Student: The target is a DUF4936 domain-containing protein from Oxalobacteraceae.

Target sequence: MDLYIYYRVDTAHATTLFGKIKGVQAMLQARLGIAGGLKRRPGEQEGLQTWMEIYQGILPSGLDEFTATLARALEDSGAAALISGQRHVEQFEDVAPCA

Starting minibinder: SELERRLRQEIYELAGQAQYHLAEIERIAPPEEARRAKRKALRYFTAAANASSLVKAFAIAVGALRFVRRVLRRLYRRFPEAERRAQ

Backbone model:
């Protein structure tokens, strides 16, 4: 199971939020073995950026634990307070191979 | 408590700074050196995650940051153009 999580970021908070998200991702990798990615849409609109967190290879049986661990880390790091609006979560899995 | 909240935030901030410097190390260093640095940093993060107290986790996170800064400083001495590009 792969998660793509995107949200808006006030440019004024971007440097601070970047450090917090990288710390969250480092600790998630240490705790759960899941490496995180972080990308953004090029540019900005009206002082807001769009960021995407990427987490791949989550076992279906571990998804609830991953989600809870991520949410706790976002609160403990202070990252949650710096995100504008909601975090949008998209779940994807490998497309089954076809002949 | 307030001290525990601050320590939790500081631990993540230190880990984030370390991870940021690791990304730069991975860009600059020969692949074997980058892999060694990444493995050692992961040992620090694993130790911090398993620490019995927030104070111990904080000390370990400080160690992780000091380690990756030392590696990066040595790399910038070898590859000065990489340092100028990073500014």

All structures and binding effects here come from computed models of the complex, not from measurements.

What does the first step, T46E in the binder's second helix, do?

Tutor: Predicted affinity is about the same. Binder Thr46 only grazes target Ala30, and so does glutamate, whose charge has nothing to gain from a methyl group. The starting design remains the current lead.

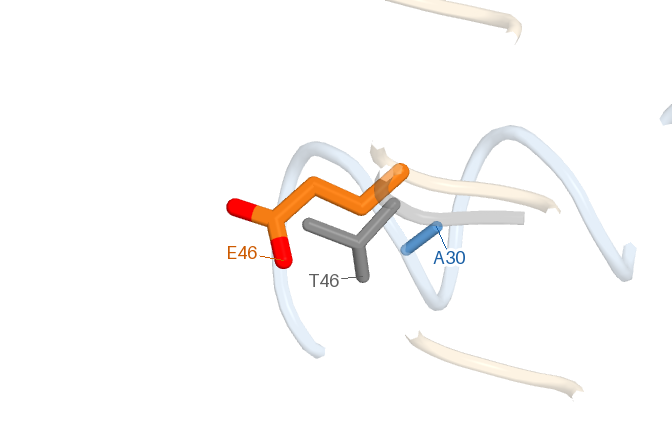
T46E beside target Ala30, with the old side chain in gray, the new one in orange and the target's residues in blue. Throughout, dashed lines are the polar contacts of just the one model drawn; the text goes by what most predictions agree on, which may be fewer bonds.

Student: And Q9D, in the first helix?

Tutor: Predicted affinity decreases sharply. Binder Gln9 rests against target Ser77 and Gly78, where a helix gives way to a loop. With aspartate, which is shorter and charged, the binder cannot be placed reliably, so the cause is uncertain. Glutamine stays.

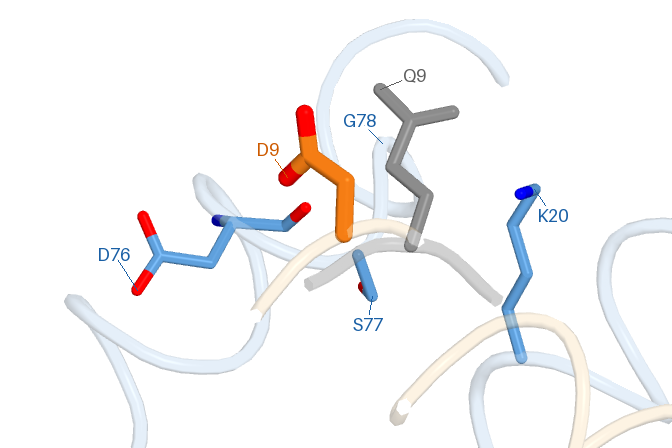
Q9D with target Lys20, Asp76, Ser77 and Gly78.

Student: What about A15P, further along that helix?

Tutor: It is expected to hurt badly. Binder Ala15 lightly touches target Gly23 and Ala26, and the proline variant yields no trustworthy complex. Proline lacks the backbone NH needed for helical hydrogen bonding, so it may distort this helix. Alanine is kept.

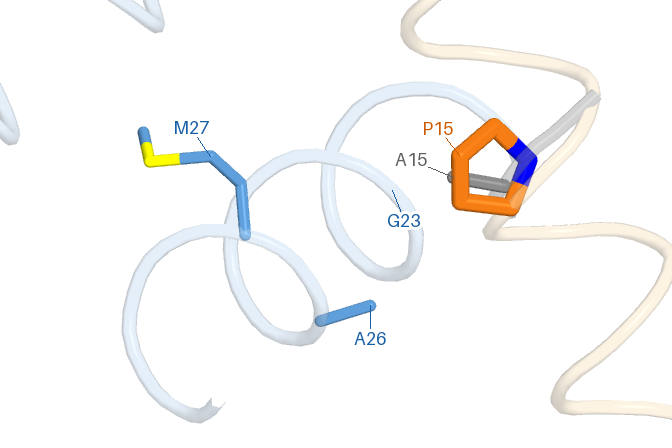
A15P with target Gly23, Ala26 and Met27.

Student: How does A49L, in the second helix, fare?

Tutor: Predicted affinity increases. Binder Ala49 hardly reaches target Met27, Ala30 and Arg31, whereas leucine settles against them. The larger nonpolar side chain probably fills space over a surface that suits it, since even arginine has a hydrocarbon stem. This variant becomes the current lead.

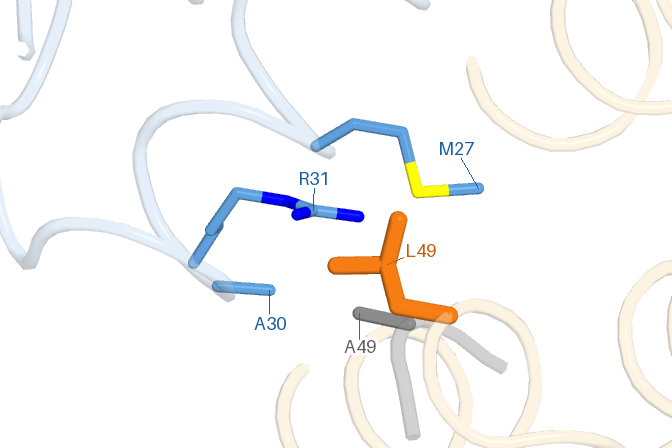
A49L with target Met27, Ala30 and Arg31.

Student: Back in the first helix, what comes of Q19I?

Tutor: Predicted affinity is much lower, so the replacement is dropped. Binder Gln19 lies against target Ala26, and isoleucine meets both that residue and target Lys22. Elsewhere, binder Gln9 gains a backbone hydrogen bond to target Asp76, and binder Phe45 reaches target Met27. These added contacts do not explain the loss.

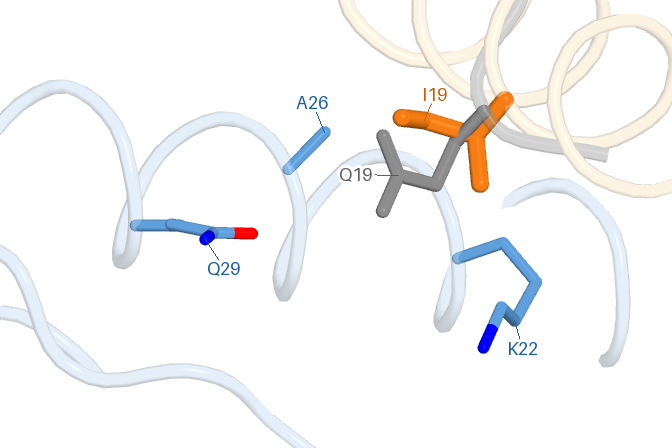
Q19I with target Lys22, Ala26 and Gln29.

Student: What does A15R do?

Tutor: It brings a large decrease in predicted affinity. In the current lead, binder Ala15 brushes Gly23, Ala26 and Met27 on the target helix, while the arginine variant has no dependable binding position. Together with the proline result, this suggests a need for something both small and comfortable in a helix, and alanine stays.

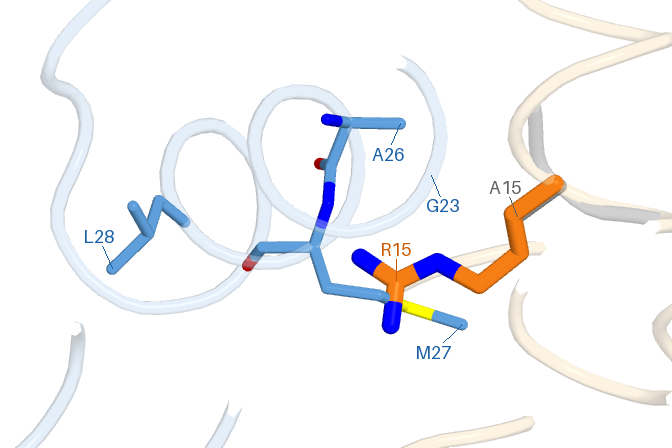
A15R laid onto the earlier design's pose, with target Gly23, Ala26, Met27 and Leu28.

Student: And Y12F, also in the first helix?

Tutor: Predicted affinity is far lower. Binder Tyr12 spans two helical stretches of the target, touching Gly23, Val24 and Met27 on one and Ala73, Asp76 and Ser77 on the other. Phenylalanine retains only target Gly23. The hydroxyl is the sole chemical difference, so it may help seat the ring. Tyrosine does hydrogen-bond to target Arg31 in the starting design, but that bond is not seen in the current lead, so it cannot simply be blamed. Tyrosine is retained.

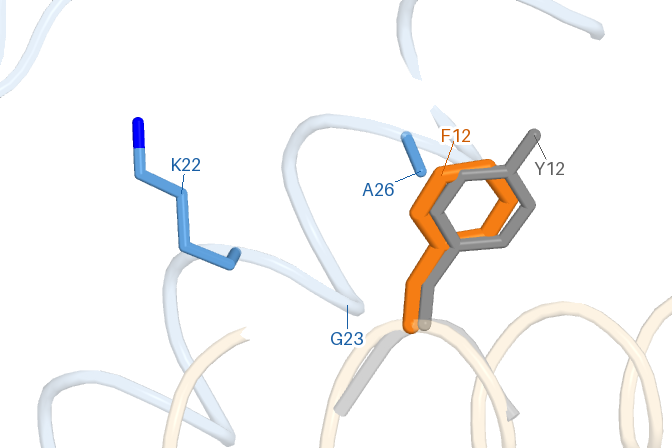
Y12F with the old binder laid onto the new pose, showing target Lys22, Gly23 and Ala26.

Student: What happens with Q9A?

Tutor: This is expected to hurt, and it is not kept. Alanine makes a backbone-to-backbone hydrogen bond with target Asp76 but gives up glutamine's packing against target Ser77 and Gly78. A methyl group is probably too short to cover that helix end.

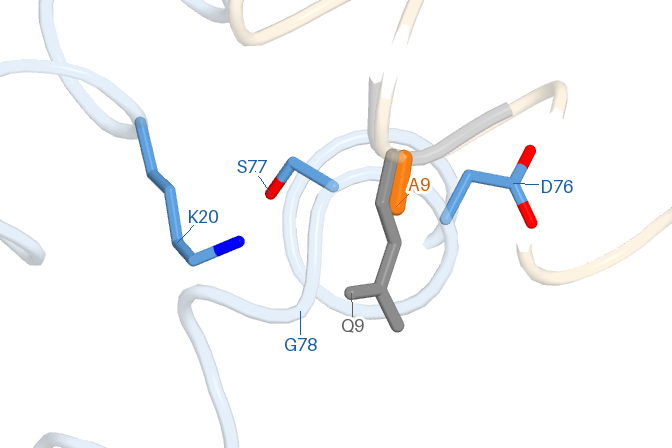
Q9A with target Lys20, Asp76, Ser77 and Gly78.

Student: How about Y12R?

Tutor: Predicted affinity decreases steeply. Tyrosine's broad footing, from target Val24 and Met27 across to Ala73 and Ser77, gives way to a model too uncertain to read contacts from. A flexible, charged chain is presumably a poor substitute for an aromatic ring on this partly nonpolar patch. The current lead stands.

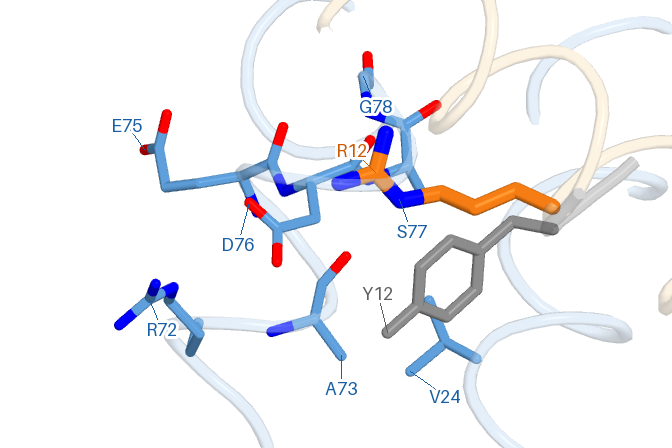
Y12R laid onto the earlier design's pose, with target Val24, Ala73, Asp76 and Ser77 among the residues drawn.

Student: What is the effect of Q9L?

Tutor: Predicted affinity is much lower, and glutamine stays again. Its contacts with target Ser77 and Gly78 cannot be compared with leucine's, because no reliable arrangement emerges. With aspartate and alanine also unfavorable, a reasonable inference is that the position needs both reach and a polar tip.

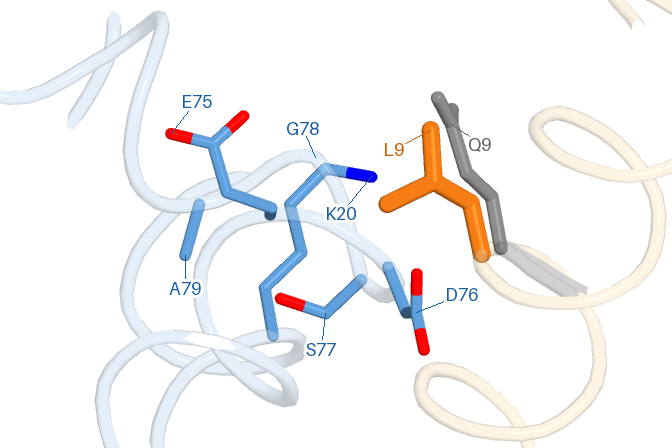
Q9L laid onto the earlier design's pose, near target Lys20, Asp76, Ser77 and Gly78.

Student: And L42F, in the second helix?

Tutor: There is little change in predicted affinity. Leucine and phenylalanine both sit against target Gln29 and Ala30, so the ring appears to fit without adding anything useful. The current lead keeps Leu42.

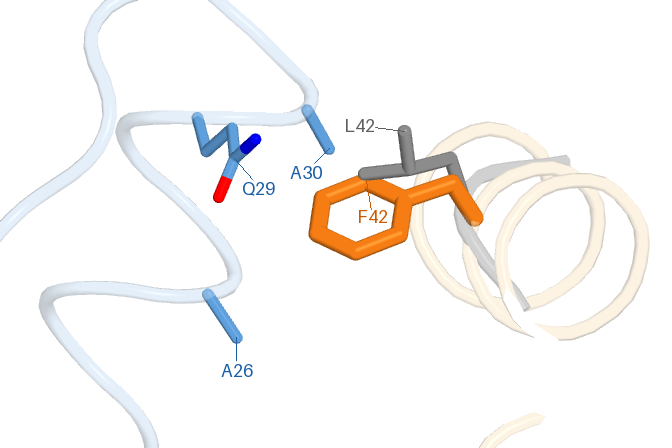
L42F with target Ala26, Gln29 and Ala30.

Student: What about Y20I, in the first helix?

Tutor: Predicted affinity is higher. Binder Tyr20 leans on target Phe18, and isoleucine holds that contact while adding target Lys22. Binder Phe45 also comes against target Met27. The compact hydrocarbon may fit better between the phenyl ring and the lysine's stem, though Q19I gains similar contacts with the opposite outcome, so that reading is tentative. Ile20 joins Leu49 in the current lead.

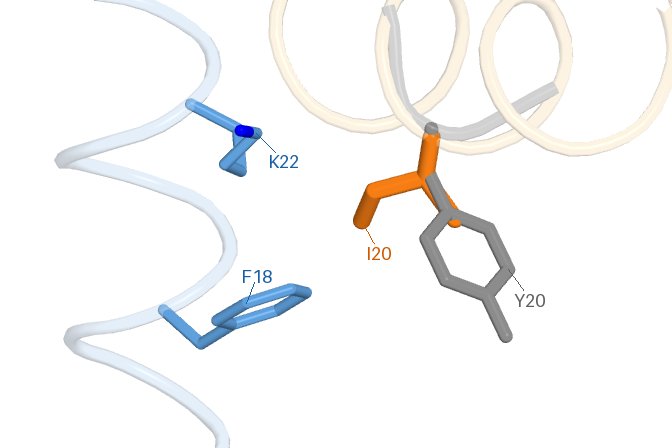
Y20I with target Phe18 and Lys22.

Student: How does K38I+L42F+L49I, all in the second helix, compare?

Tutor: Predicted affinity holds roughly level. Binder Lys38 skims target Gln29, while Ile38 has no consistent partner. Binder Phe42 adds target Ala26 to the existing contacts with Gln29 and Ala30, and binder Ile49 covers target Met27, Ala30 and Arg31 as leucine does. Binder Ala15 also sits more firmly on target Met27. This face seems tolerant of different large nonpolar side chains, although opposing effects could cancel. None of these replacements is carried forward.

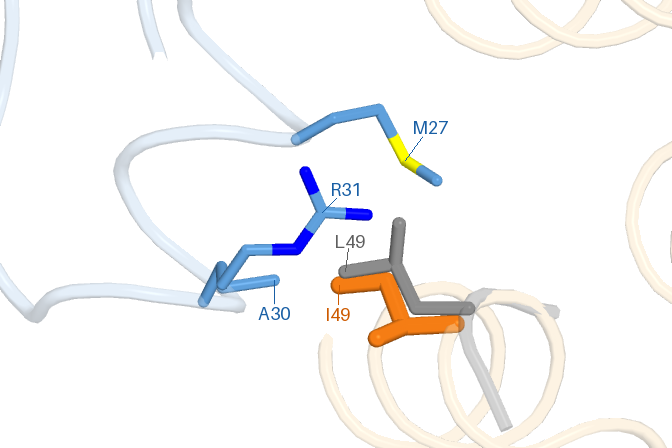
L49I with target Met27, Ala30 and Arg31.

Student: And R8P+Y12V+K38E, across the first two helices?

Tutor: The combination is expected to hurt greatly and is set aside. In the current lead, binder Arg8 rests on target Asp76, binder Tyr12 spans its broad patch, and binder Lys38 just reaches target Gln29. The variant has no credible placement. Proline could disturb the helix, valine lacks tyrosine's reach, and glutamate reverses a charge. The earlier results at binder position 12 make valine a suspect, but this step cannot separate the effects.

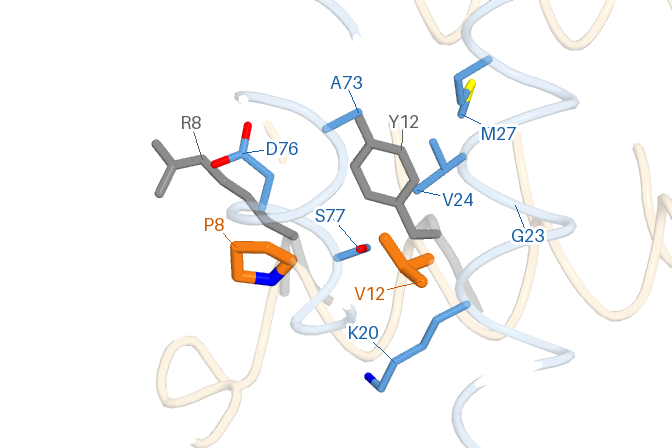
Y12V and R8P laid onto the earlier design's pose, with target residues including Gly23, Val24, Met27 and Asp76.

Student: What does E13D+A23E+T46L do in those same helices?

Tutor: It increases predicted affinity. Binder Glu13 has only glancing contact with target Thr16 and Lys20 in the current lead, whereas Asp13 forms a salt bridge with that lysine. Binder Ala23 has no regular partner, but Glu23 lies along target Lys22 and pairs with its charge. Binder Leu46 packs against target Ala30, which threonine only grazes. Meanwhile, binder Lys38 gains a hydrogen bond to target Gln29, and binder Leu49 loses its packing with target Ala30.

Acids facing lysines and leucine facing alanine are both plausible sources of the gain, but no replacement is tested alone, so none gets individual credit. All three enter the current lead.

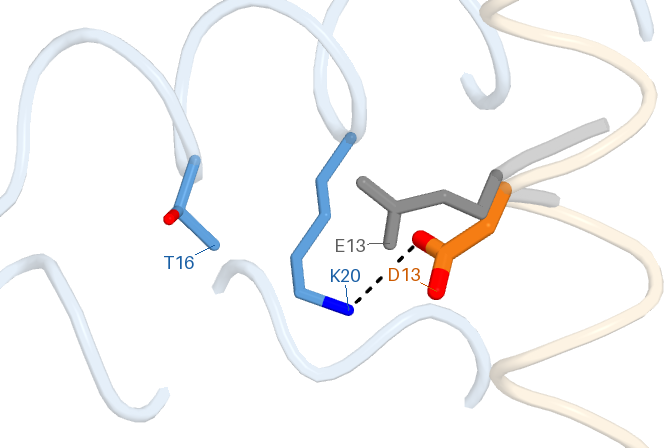
E13D with target Thr16 and Lys20.

Student: What follows from G16E, in the first helix?

Tutor: Predicted affinity is far lower. Binder Gly16 lightly contacts target Gly19, Lys22 and Gly23, and with glutamate the complex is no longer modelled reliably. Glycines facing glycines let helices approach closely, so there is probably no room for a long side chain, even one with a lysine nearby to attract it. Glycine stays.

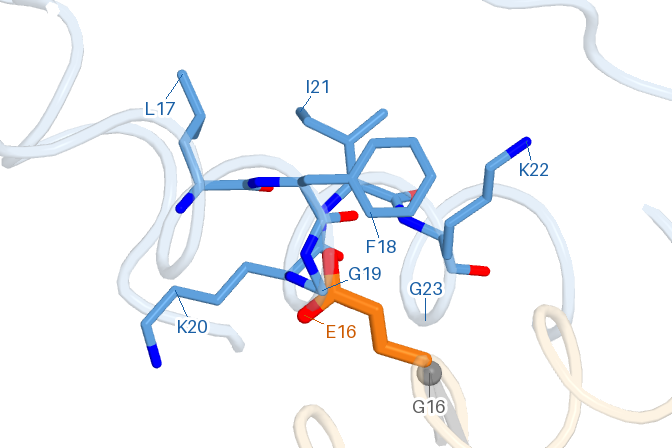
G16E laid onto the earlier design's pose, with the target stretch from Leu17 to Gly23.

Student: How does Q9E fare?

Tutor: Predicted affinity is essentially unchanged. Binder Gln9 now has a backbone hydrogen bond to target Asp76 as well as packing against target Ser77 and Gly78. Glutamate preserves all of this and adds a salt bridge to target Lys20, with no evident net benefit. It shares glutamine's length and has a polar tip, which fits the earlier inference. It also suggests that aspartate's difficulty is length more than charge, although that step uses a different background. The current lead keeps glutamine.

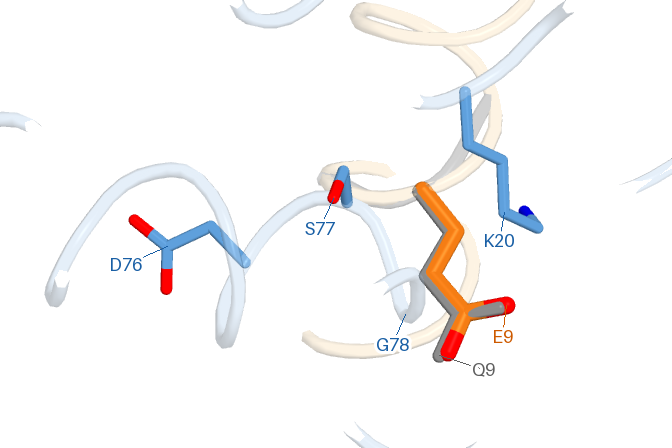
Q9E with target Lys20, Asp76, Ser77 and Gly78.

Student: And Q19E?

Tutor: It leaves predicted affinity about where it is. Binder Gln19 lies against target Lys22 and Ala26 in the current lead, and glutamate does the same without forming a salt bridge. Set beside Q19I, this suggests a preference for a flexible polar chain over a nonpolar one that branches near the backbone. Glutamine remains.

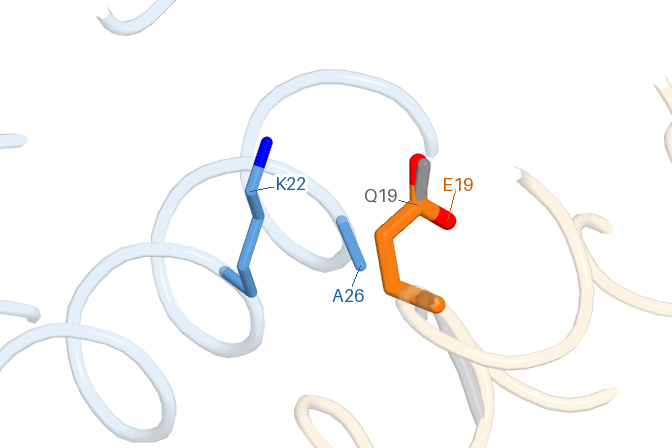
Q19E with target Lys22 and Ala26.

Student: What about A37V+K56E+E83R?

Tutor: Predicted affinity shows no real change. These binder positions lie in the second, third and fourth helices, respectively, and none engages the target consistently before or after replacement. That is probably why even charge reversals are tolerated. The current lead is left as it is.

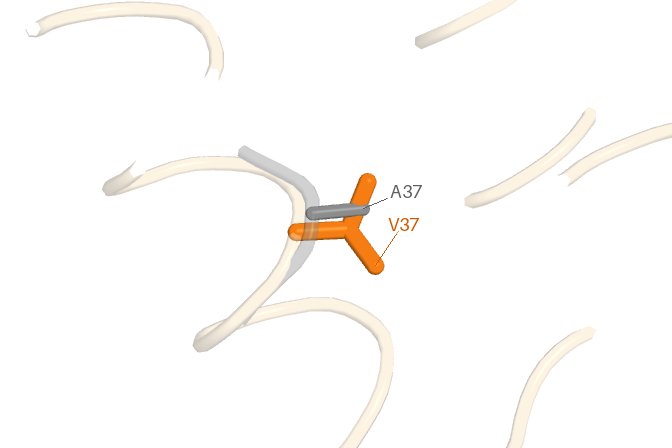
A37V, with no target residue close enough to be drawn.

Student: Which design ranks highest overall?

Tutor: The one carrying E13D+Y20I+A23E+T46L+A49L. Its predicted affinity is much higher than the starting design's, and its interface is modelled with confidence.

Its sequence is: SELERRLRQEIYDLAGQAQIHLEEIERIAPPEEARRAKRKALRYFLAALNASSLVKAFAIAVGALRFVRRVLRRLYRRFPEAERRAQ

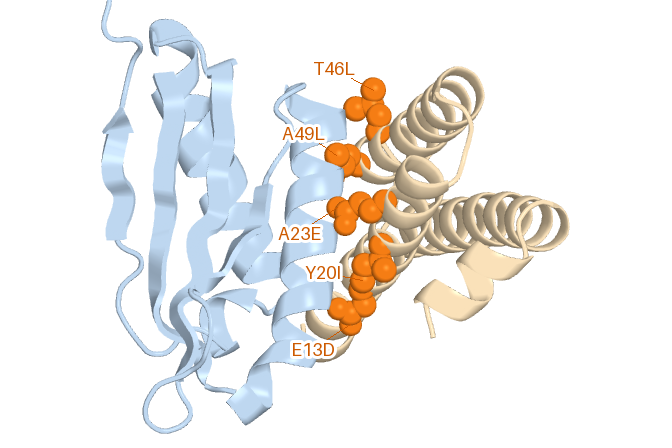
The whole final complex, with the target in pale blue, the binder in pale orange and the side chains that differ from the start as orange spheres.

Student: So what does this target want from a binder?

Tutor: The predictions favor an interface carried by two binder helices. On the first, Tyr12 spans the target patch around Val24, Met27 and Ala73, and even phenylalanine is a poor substitute. Binder Ala15 and Gly16 appear to need to stay small where they face the target helix around Gly23. Binder positions 9 and 19 favor the length and polarity of glutamine or glutamate. Binder Ile20 suits target Phe18 and Lys22, while binder Arg8 rests on target Asp76, though its contribution is never isolated.

On the second helix, the predictions favor sizeable nonpolar side chains, with binder Leu42, Phe45, Leu46 and Leu49 covering the target face from Ala26 to Arg31. The evidence is clearest for leucine over alanine at position 49. Binder Asp13 and Glu23, paired with target Lys20 and Lys22, are favored as a group with binder Leu46.

The changes to avoid, by these predictions, are proline in the first helix, long side chains at binder positions 15 and 16, loss of Tyr12, short or nonpolar residues at position 9, and isoleucine at position 19. An extra contact or salt bridge does not by itself ensure higher predicted affinity.